User: The target is a bacterial DUF2203 domain-containing protein: MTDTAVKYFTVAEANAALPYVRRVVEDIVAEYERWRDAIYRYELLSAGSAAEGGETEEQVALRADVDGIAQRINDYINELSAVGCVFKGFDGGLVDFYSRRETRDIFLCWKLGEAEIAHWHEIDAGFAGRQPLDPALMHRESD

The starting minibinder is: MTKEEKKKEIKKLEKEKKKNKIIRKEYKKMFNINLRKEENGDEDFDFPELFYHGEEVLEFSAKIRKLKKKIKEIKKQ

Backbone model:
Amino acid sequence: MTDTAVKYFTVAEANAALPYVRRVVEDIVAEYERWRDAIYRYELLSAGSAAEGGETEEQVALRADVDGIAQRINDYINELSAVGCVFKGFDGGLVDFYSRRETRDIFLCWKLGEAEIAHWHEIDAGFAGRQPLDPALMHRESD
Amino acid sequence: MTKEEKKKEIKKLEKEKKKNKIIRKEYKKMFNINLRKEENGDEDFDFPELFYHGEEVLEFSAKIRKLKKKIKEIKKQ
């Protein structure tokens, strides 16, 4: 087994991937909301006195939904990994791209709703440590 | 089933139901902790862990309801 090669992105390469990445992340966030709703609905039905006869047909379907949604989200996250980026969280759809700043590794950081790659952070700093990119790096290079 | 056999079986099922409620409570705690991590954007949030705990809550909810049904049926005999 060989090590998985990490793809390093320039800002331009990350922005080029973004139309695809954005679409996958939108699907993940939507599925996650449905997953939470299904669990909430299941537990609501479990608390009802009418449900003392075991699982209802709706509850059986909701458990199947929960399982299916989780599998689809895992598949979507694998799609992001195949692009070379790292899904970091459902809260706003966070994605990191490996990149380099001078002599060290960093993450280019993107959150659903942001029009382009505009931030970075140290590998171990997370979203809380994100910083704006140098304006020169954000702008399209003429050549 | 005799009156004594019903009483013994109900006691067994109530004990099992209580055990499953305790387990579900622990999974529900972990589920809620992971939900808060996700909502707060915590670095150590782990989506497989969130999914696992959510699924286990539902699994134990189903077990508890099955036990409630068995107890109700025995009491109605």

Advisor: All structures and changes in binding described here are predicted, not measured.

User: In the computational model, does the binder change Glu55Asp tighten or loosen the complex?

Advisor: Neither; the modelled complex is about as tight as before. The binder's Glu55, on its second helix, lies near the like-charged target Asp67. Aspartate is shorter but leaves a negative charge beside that same residue. The starting design remains the incumbent.

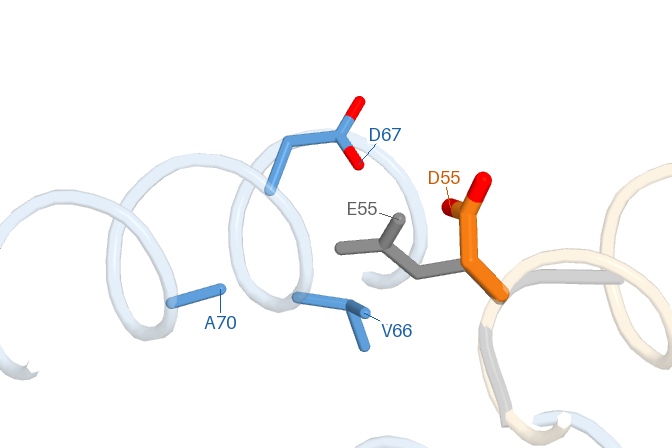
Binder Glu55Asp near target Val66, Asp67 and Ala70, with the old side chain gray, the new one orange and target residues blue. Dashes in these pictures mark polar contacts in a single prediction; the text counts only contacts that most of the models share.

User: Is this binder improved by Glu38Asp?

Advisor: It appears so; predicted binding improves, and this becomes the incumbent. Glu38, on the first helix, hydrogen-bonds to target Tyr32 and the backbone of Asp91, and packs against both residues and Phe90. Asp38 has no lasting contact, and the pose shifts. Binder Arg24 gains a salt bridge to target Glu43, while binder Glu39 loses one to target Arg36, and some hydrophobic packing goes too. The benefit may come from the new pose, but the contacts do not clearly explain it.

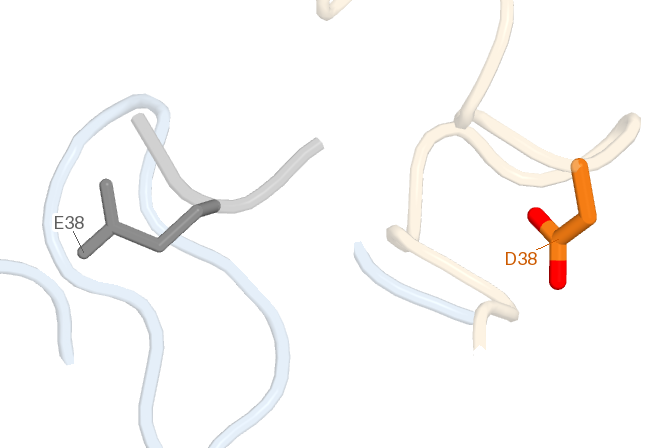
Binder Glu38Asp, with the earlier binder overlaid on the variant's pose and no target residue close enough to draw.

User: Any binding penalty from Lys75Arg?

Advisor: None predicted, and no bonus either. Near the end of the second helix, neither basic residue keeps in touch with the target. Binder Arg65 loses a hydrogen bond to the backbone of target Ala51, at no evident cost. Lys75 stays.

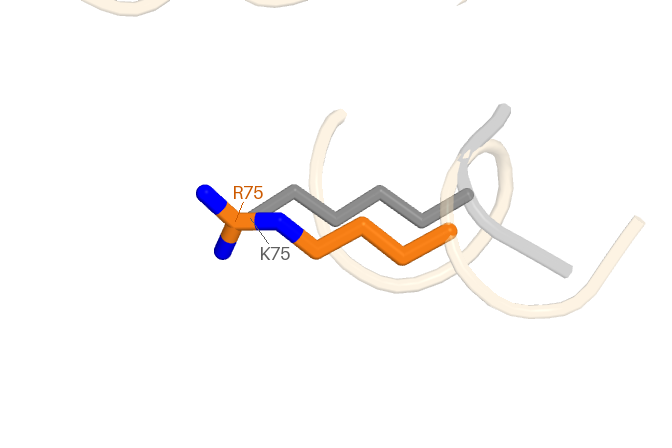
Binder Lys75Arg, with no target residue close enough to draw.

User: Does Gly41Lys disrupt the binder's association with the target?

Advisor: No, association is predicted to be promoted. Gly41, in the loop between the helices, only grazes target Phe127. Lysine forms a salt bridge with target Asp91 and packs against Leu94 and Phe127, so its charged tip and hydrocarbon stem both find partners.

The pose shifts again: binder Arg24 loses its salt bridge, but Asp38 now hydrogen-bonds to the backbone of target Phe90 and Asp91. Both the lysine's contacts and this repositioning probably contribute. The new incumbent carries Asp38 and Lys41.

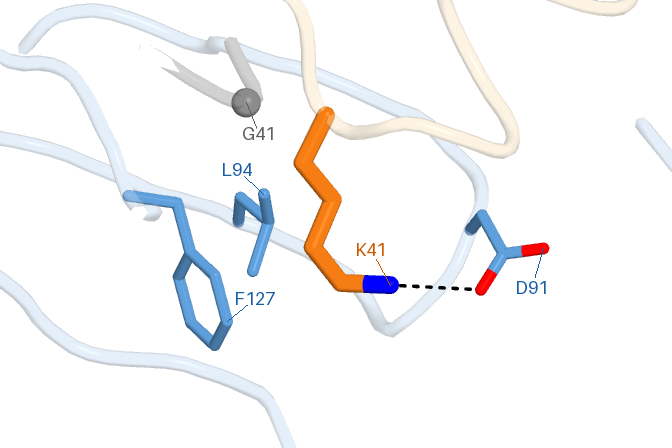
Binder Gly41Lys with target Asp91, Leu94 and Phe127.

User: Does Glu43Lys in the binder tighten or loosen the modelled complex?

Advisor: Neither, to any clear degree. This loop glutamate forms a salt bridge with target Lys88, whereas lysine merely brushes target Asp124, Ala125 and Gly126. The bridge seems dispensable, perhaps because water competes for both charges. The incumbent keeps Glu43.

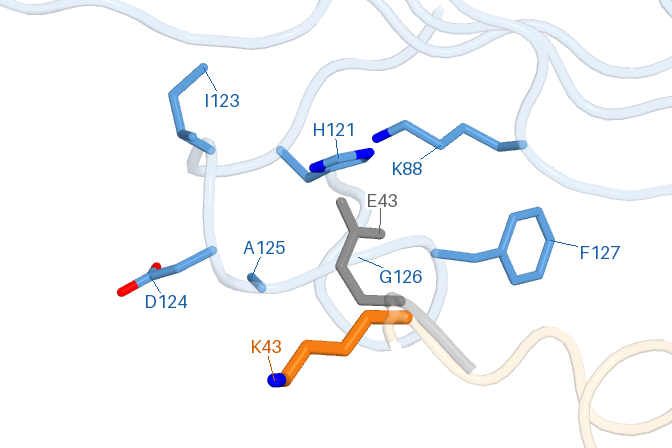
Binder Glu43Lys with target residues including Lys88, Asp124, Ala125 and Gly126.

User: Is the binder improved by Phe47Pro?

Advisor: It appears not; predicted binding hardly changes. Phe47, at the start of the second helix, rests on target Ile77 and Phe90. Proline keeps both and adds Phe87, while binder Phe51 reaches target Asn74. Proline is often tolerated in a helix's first turn, and its ring may supply enough nonpolar surface here. Phe47 stays.

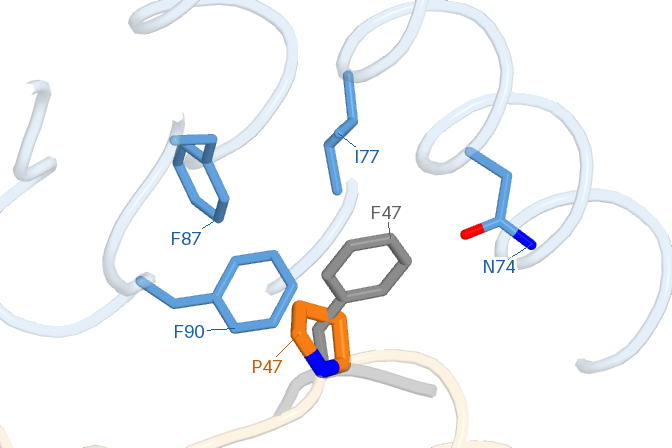
Binder Phe47Pro with target Asn74, Ile77, Phe87 and Phe90.

User: Any penalty from Lys69Arg?

Advisor: None in the predictions, and no bonus. Both long side chains lie from the second helix against target loop residues Gly53 and Gly54, and arginine finds no extra partner. The incumbent stands.

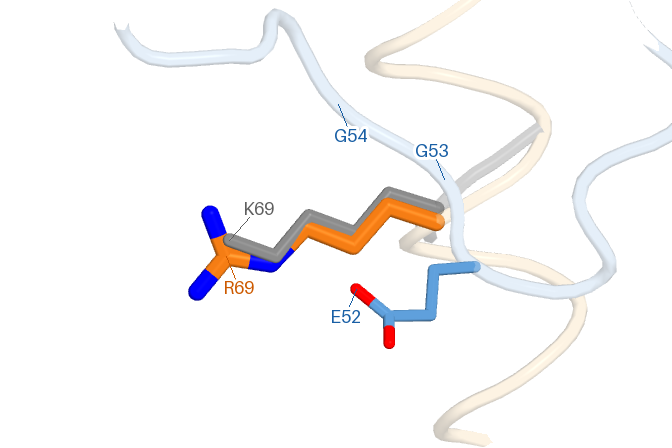
Binder Lys69Arg with target Glu52, Gly53 and Gly54.

User: Does Glu43His in the binder disrupt association?

Advisor: No, modelled association is essentially unaffected. Histidine gives up the salt bridge to target Lys88 and only skims Asp124 and Gly126. As with lysine, this suggests the bridge contributes little. Binder Glu43 stays.

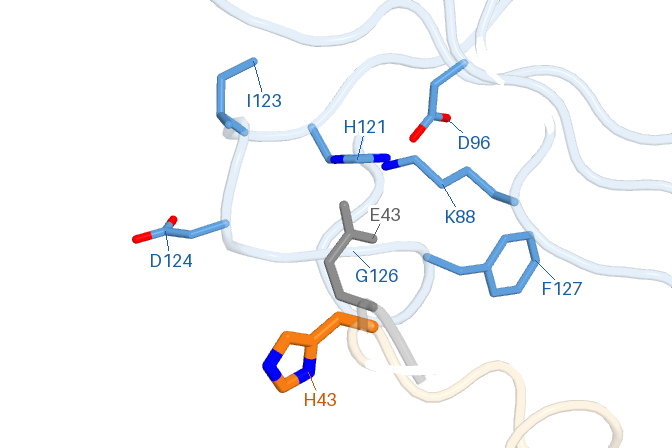
Binder Glu43His with target residues including Lys88, Asp124 and Gly126.

User: Does Ser61Thr tighten or loosen the predicted complex?

Advisor: Neither. Ser61, on the second helix, packs against target Tyr42 and hydrogen-bonds to target Glu43. Threonine keeps both interactions and adds packing on that glutamate, but binder Lys28 loses its salt bridge to it. The gain and loss may cancel, or both may be minor. Ser61 stays.

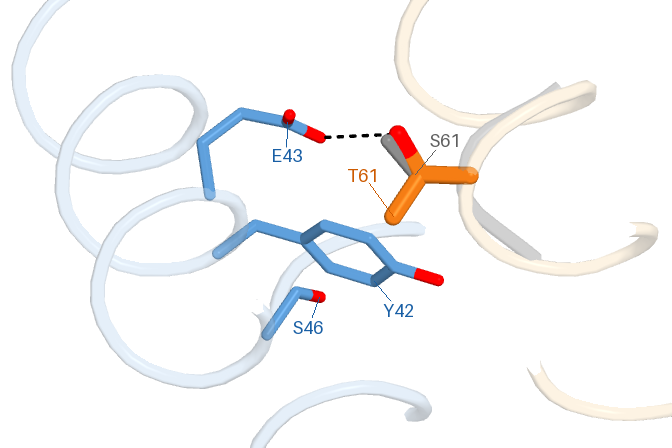
Binder Ser61Thr with target Tyr42, Glu43 and Ser46.

User: Is the binder improved by Arg65Lys?

Advisor: It appears not; computed binding is about the same. From the second helix, Arg65 hydrogen-bonds to the backbone of target Leu45, Gly53 and Gly54. Lysine keeps the bond to Gly54, makes one to Gln59, and packs along target Ala51, Gly54, Glu55 and Gln59. Either long hydrogen-bond donor seems to suit this loop. Arg65 stays.

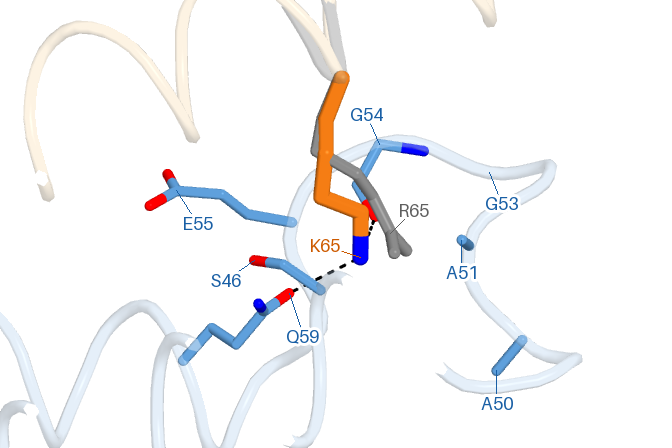
Binder Arg65Lys with target residues including Ala51, Gly53, Gly54 and Gln59.

User: Any penalty from Ser61Ala?

Advisor: None is predicted, nor any bonus. Alanine still packs against target Tyr42 but has no hydroxyl to bond with target Glu43. That glutamate also loses contact with binder Val57 and gains a salt bridge from binder Arg24. Serine, threonine and alanine fare alike, so the hydroxyl looks optional. The incumbent is unchanged.

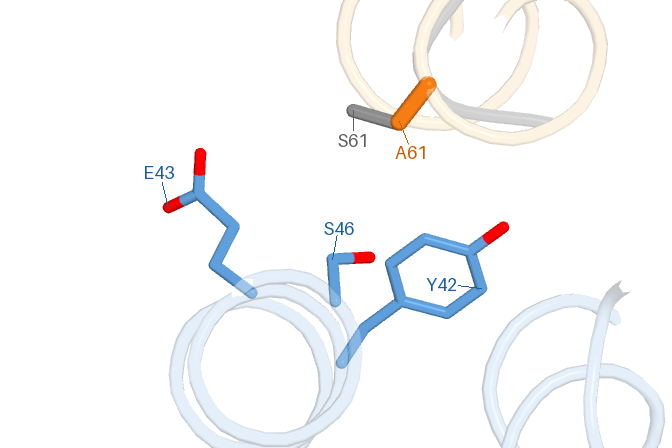
Binder Ser61Ala with target Tyr42, Glu43 and Ser46.

User: Does Lys72Glu disrupt association?

Advisor: No, predicted association is much the same. Lys72, late in the second helix, only just reaches target Glu52, and glutamate makes no lasting contact. Binder Arg65 also loses its bond to the backbone of target Leu45. Position 72 is probably too peripheral for its charge to matter, and the lysine stays.

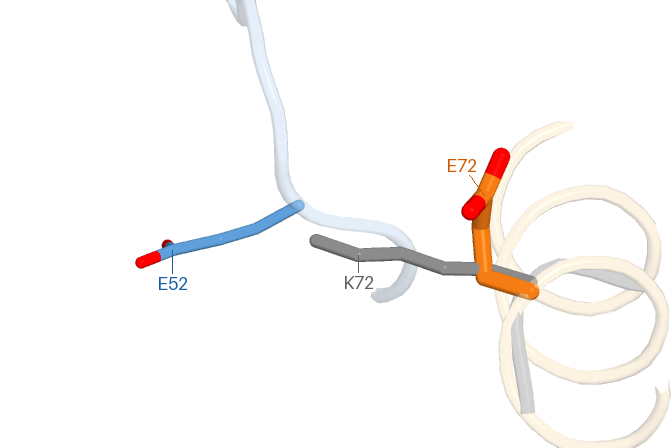
Binder Lys72Glu with target Glu52.

User: In the model, does Phe51Leu tighten or loosen the complex?

Advisor: Neither; the modelled complex holds about equally well. Phe51, on the second helix, packs against target Trp35, Ala70, Ile73 and Phe90, while leucine keeps only Trp35. Elsewhere, binder Phe47 gains target Phe87, binder Ala62 gains target Arg63, and binder Lys28 loses its salt bridge. Such adjustments might compensate, but the contacts leave this tolerance largely unexplained. Phe51 stays.

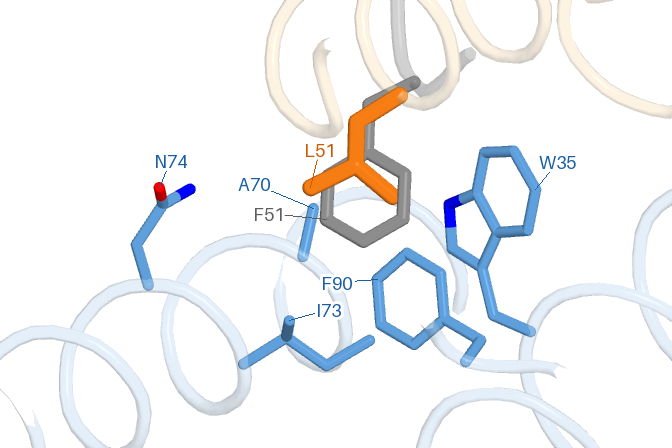
Binder Phe51Leu with target Trp35, Ala70, Ile73, Asn74 and Phe90.

User: Is the binder improved by Phe47Leu?

Advisor: It appears not; predicted binding worsens. Leucine still touches target Phe90 but loses Ile77. Binder Leu50 also comes off Phe90, and binder Asp38 stops packing against target Asp91. Since phenylalanine and proline both reach Ile77, the likely requirement is a shape that spans this patch, more than bulk or aromaticity. The incumbent keeps Phe47.

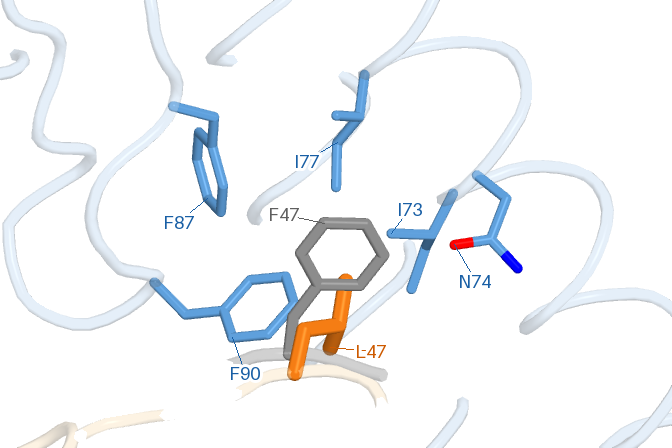
Binder Phe47Leu with target residues including Ile77, Phe87 and Phe90.

User: Any penalty from Asp38Asn?

Advisor: Yes, a large predicted penalty. In the incumbent, Asp38 packs against target Phe90 and Asp91 and hydrogen-bonds to the backbone of both, despite Asp91's like charge. Asparagine removes that repulsion but keeps only the packing on Phe90. Binder Lys41 also ends up near the like-charged target Lys111, and a new bond from binder Asp42 to the backbone of target Ala128 does not make up the loss. A carboxylate probably accepts hydrogen bonds from backbone NH groups here better than a neutral amide. Asp38 stays.

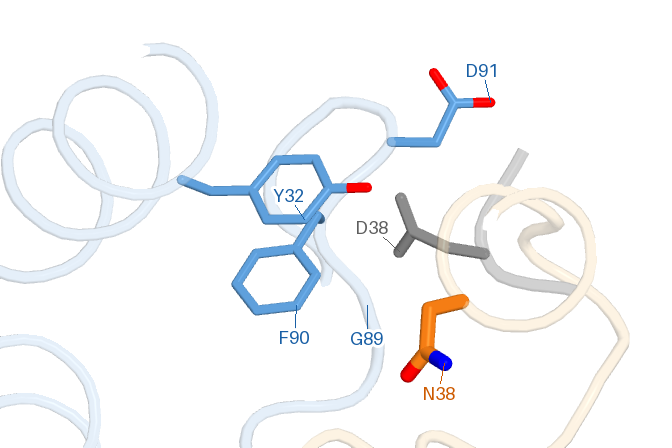
Binder Asp38Asn with target Tyr32, Gly89, Phe90 and Asp91.

User: Does Lys63Arg in the binder disrupt association?

Advisor: No, computed association is about level. Neither side chain at this second-helix position holds a contact with the target, so the swap has little to act on. Lys63 stays.

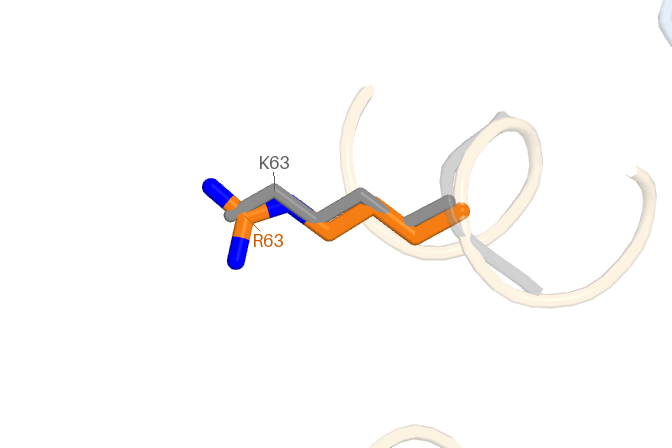
Binder Lys63Arg, with no target residue close enough to draw.

User: Does Asp38Gln tighten or loosen the modelled complex?

Advisor: It loosens the modelled complex greatly. Glutamine packs against target Phe90 and Asp91 but makes neither backbone hydrogen bond. Binder Phe45 loses target Gly89 and binder Leu50 loses Phe90, although binder Phe47 gains Phe87. Amides of both lengths fare badly, which points to the carboxylate as the important feature. The incumbent keeps Asp38.

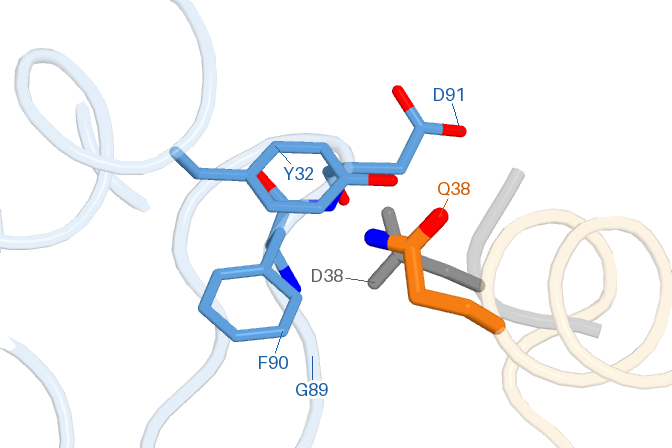
Binder Asp38Gln with target Tyr32, Gly89, Phe90 and Asp91.

User: Which design is best overall?

Advisor: The one carrying Glu38Asp and Gly41Lys, which has a confidently modelled interface and is predicted to bind far better than the start: MTKEEKKKEIKKLEKEKKKNKIIRKEYKKMFNINLRKDENKDEDFDFPELFYHGEEVLEFSAKIRKLKKKIKEIKKQ

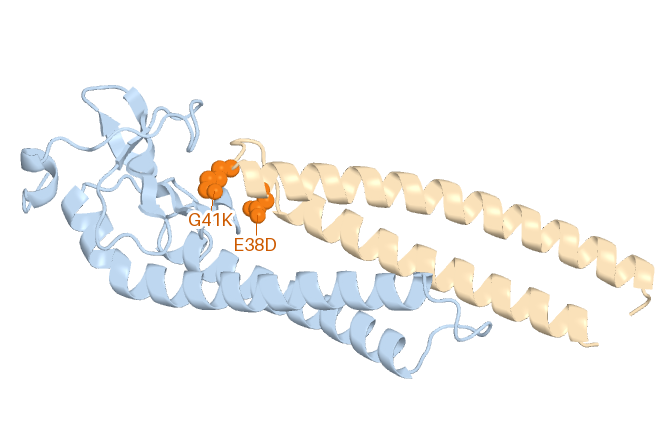
The final complex, with the target pale blue, the binder pale orange and the side chains that differ from the start as orange spheres.

User: What does this target want from a binder?

Advisor: The predictions favor close engagement of the target loop at Phe90 and Asp91. That means aspartate at binder position 38 to bond with its backbone, and lysine at 41 to pair with Asp91 while lying against Leu94 and Phe127. Binder position 47 suits a nonpolar residue that reaches both target Ile77 and Phe90, as phenylalanine and proline do.

Binder Phe31, Leu50, Phe51 and Leu58 cover the target's hydrophobic surface around Trp35, Ile39 and Tyr42. Of these, only Phe51 is varied, and it tolerates leucine. A small residue serves at binder position 61 and either lysine or arginine at 65 and 69, while the changes at binder 43, 55, 63, 72 and 75 make little difference.

The predictions argue against leucine at binder position 47 and, most strongly, a neutral amide at 38, even though it removes a like-charge pairing.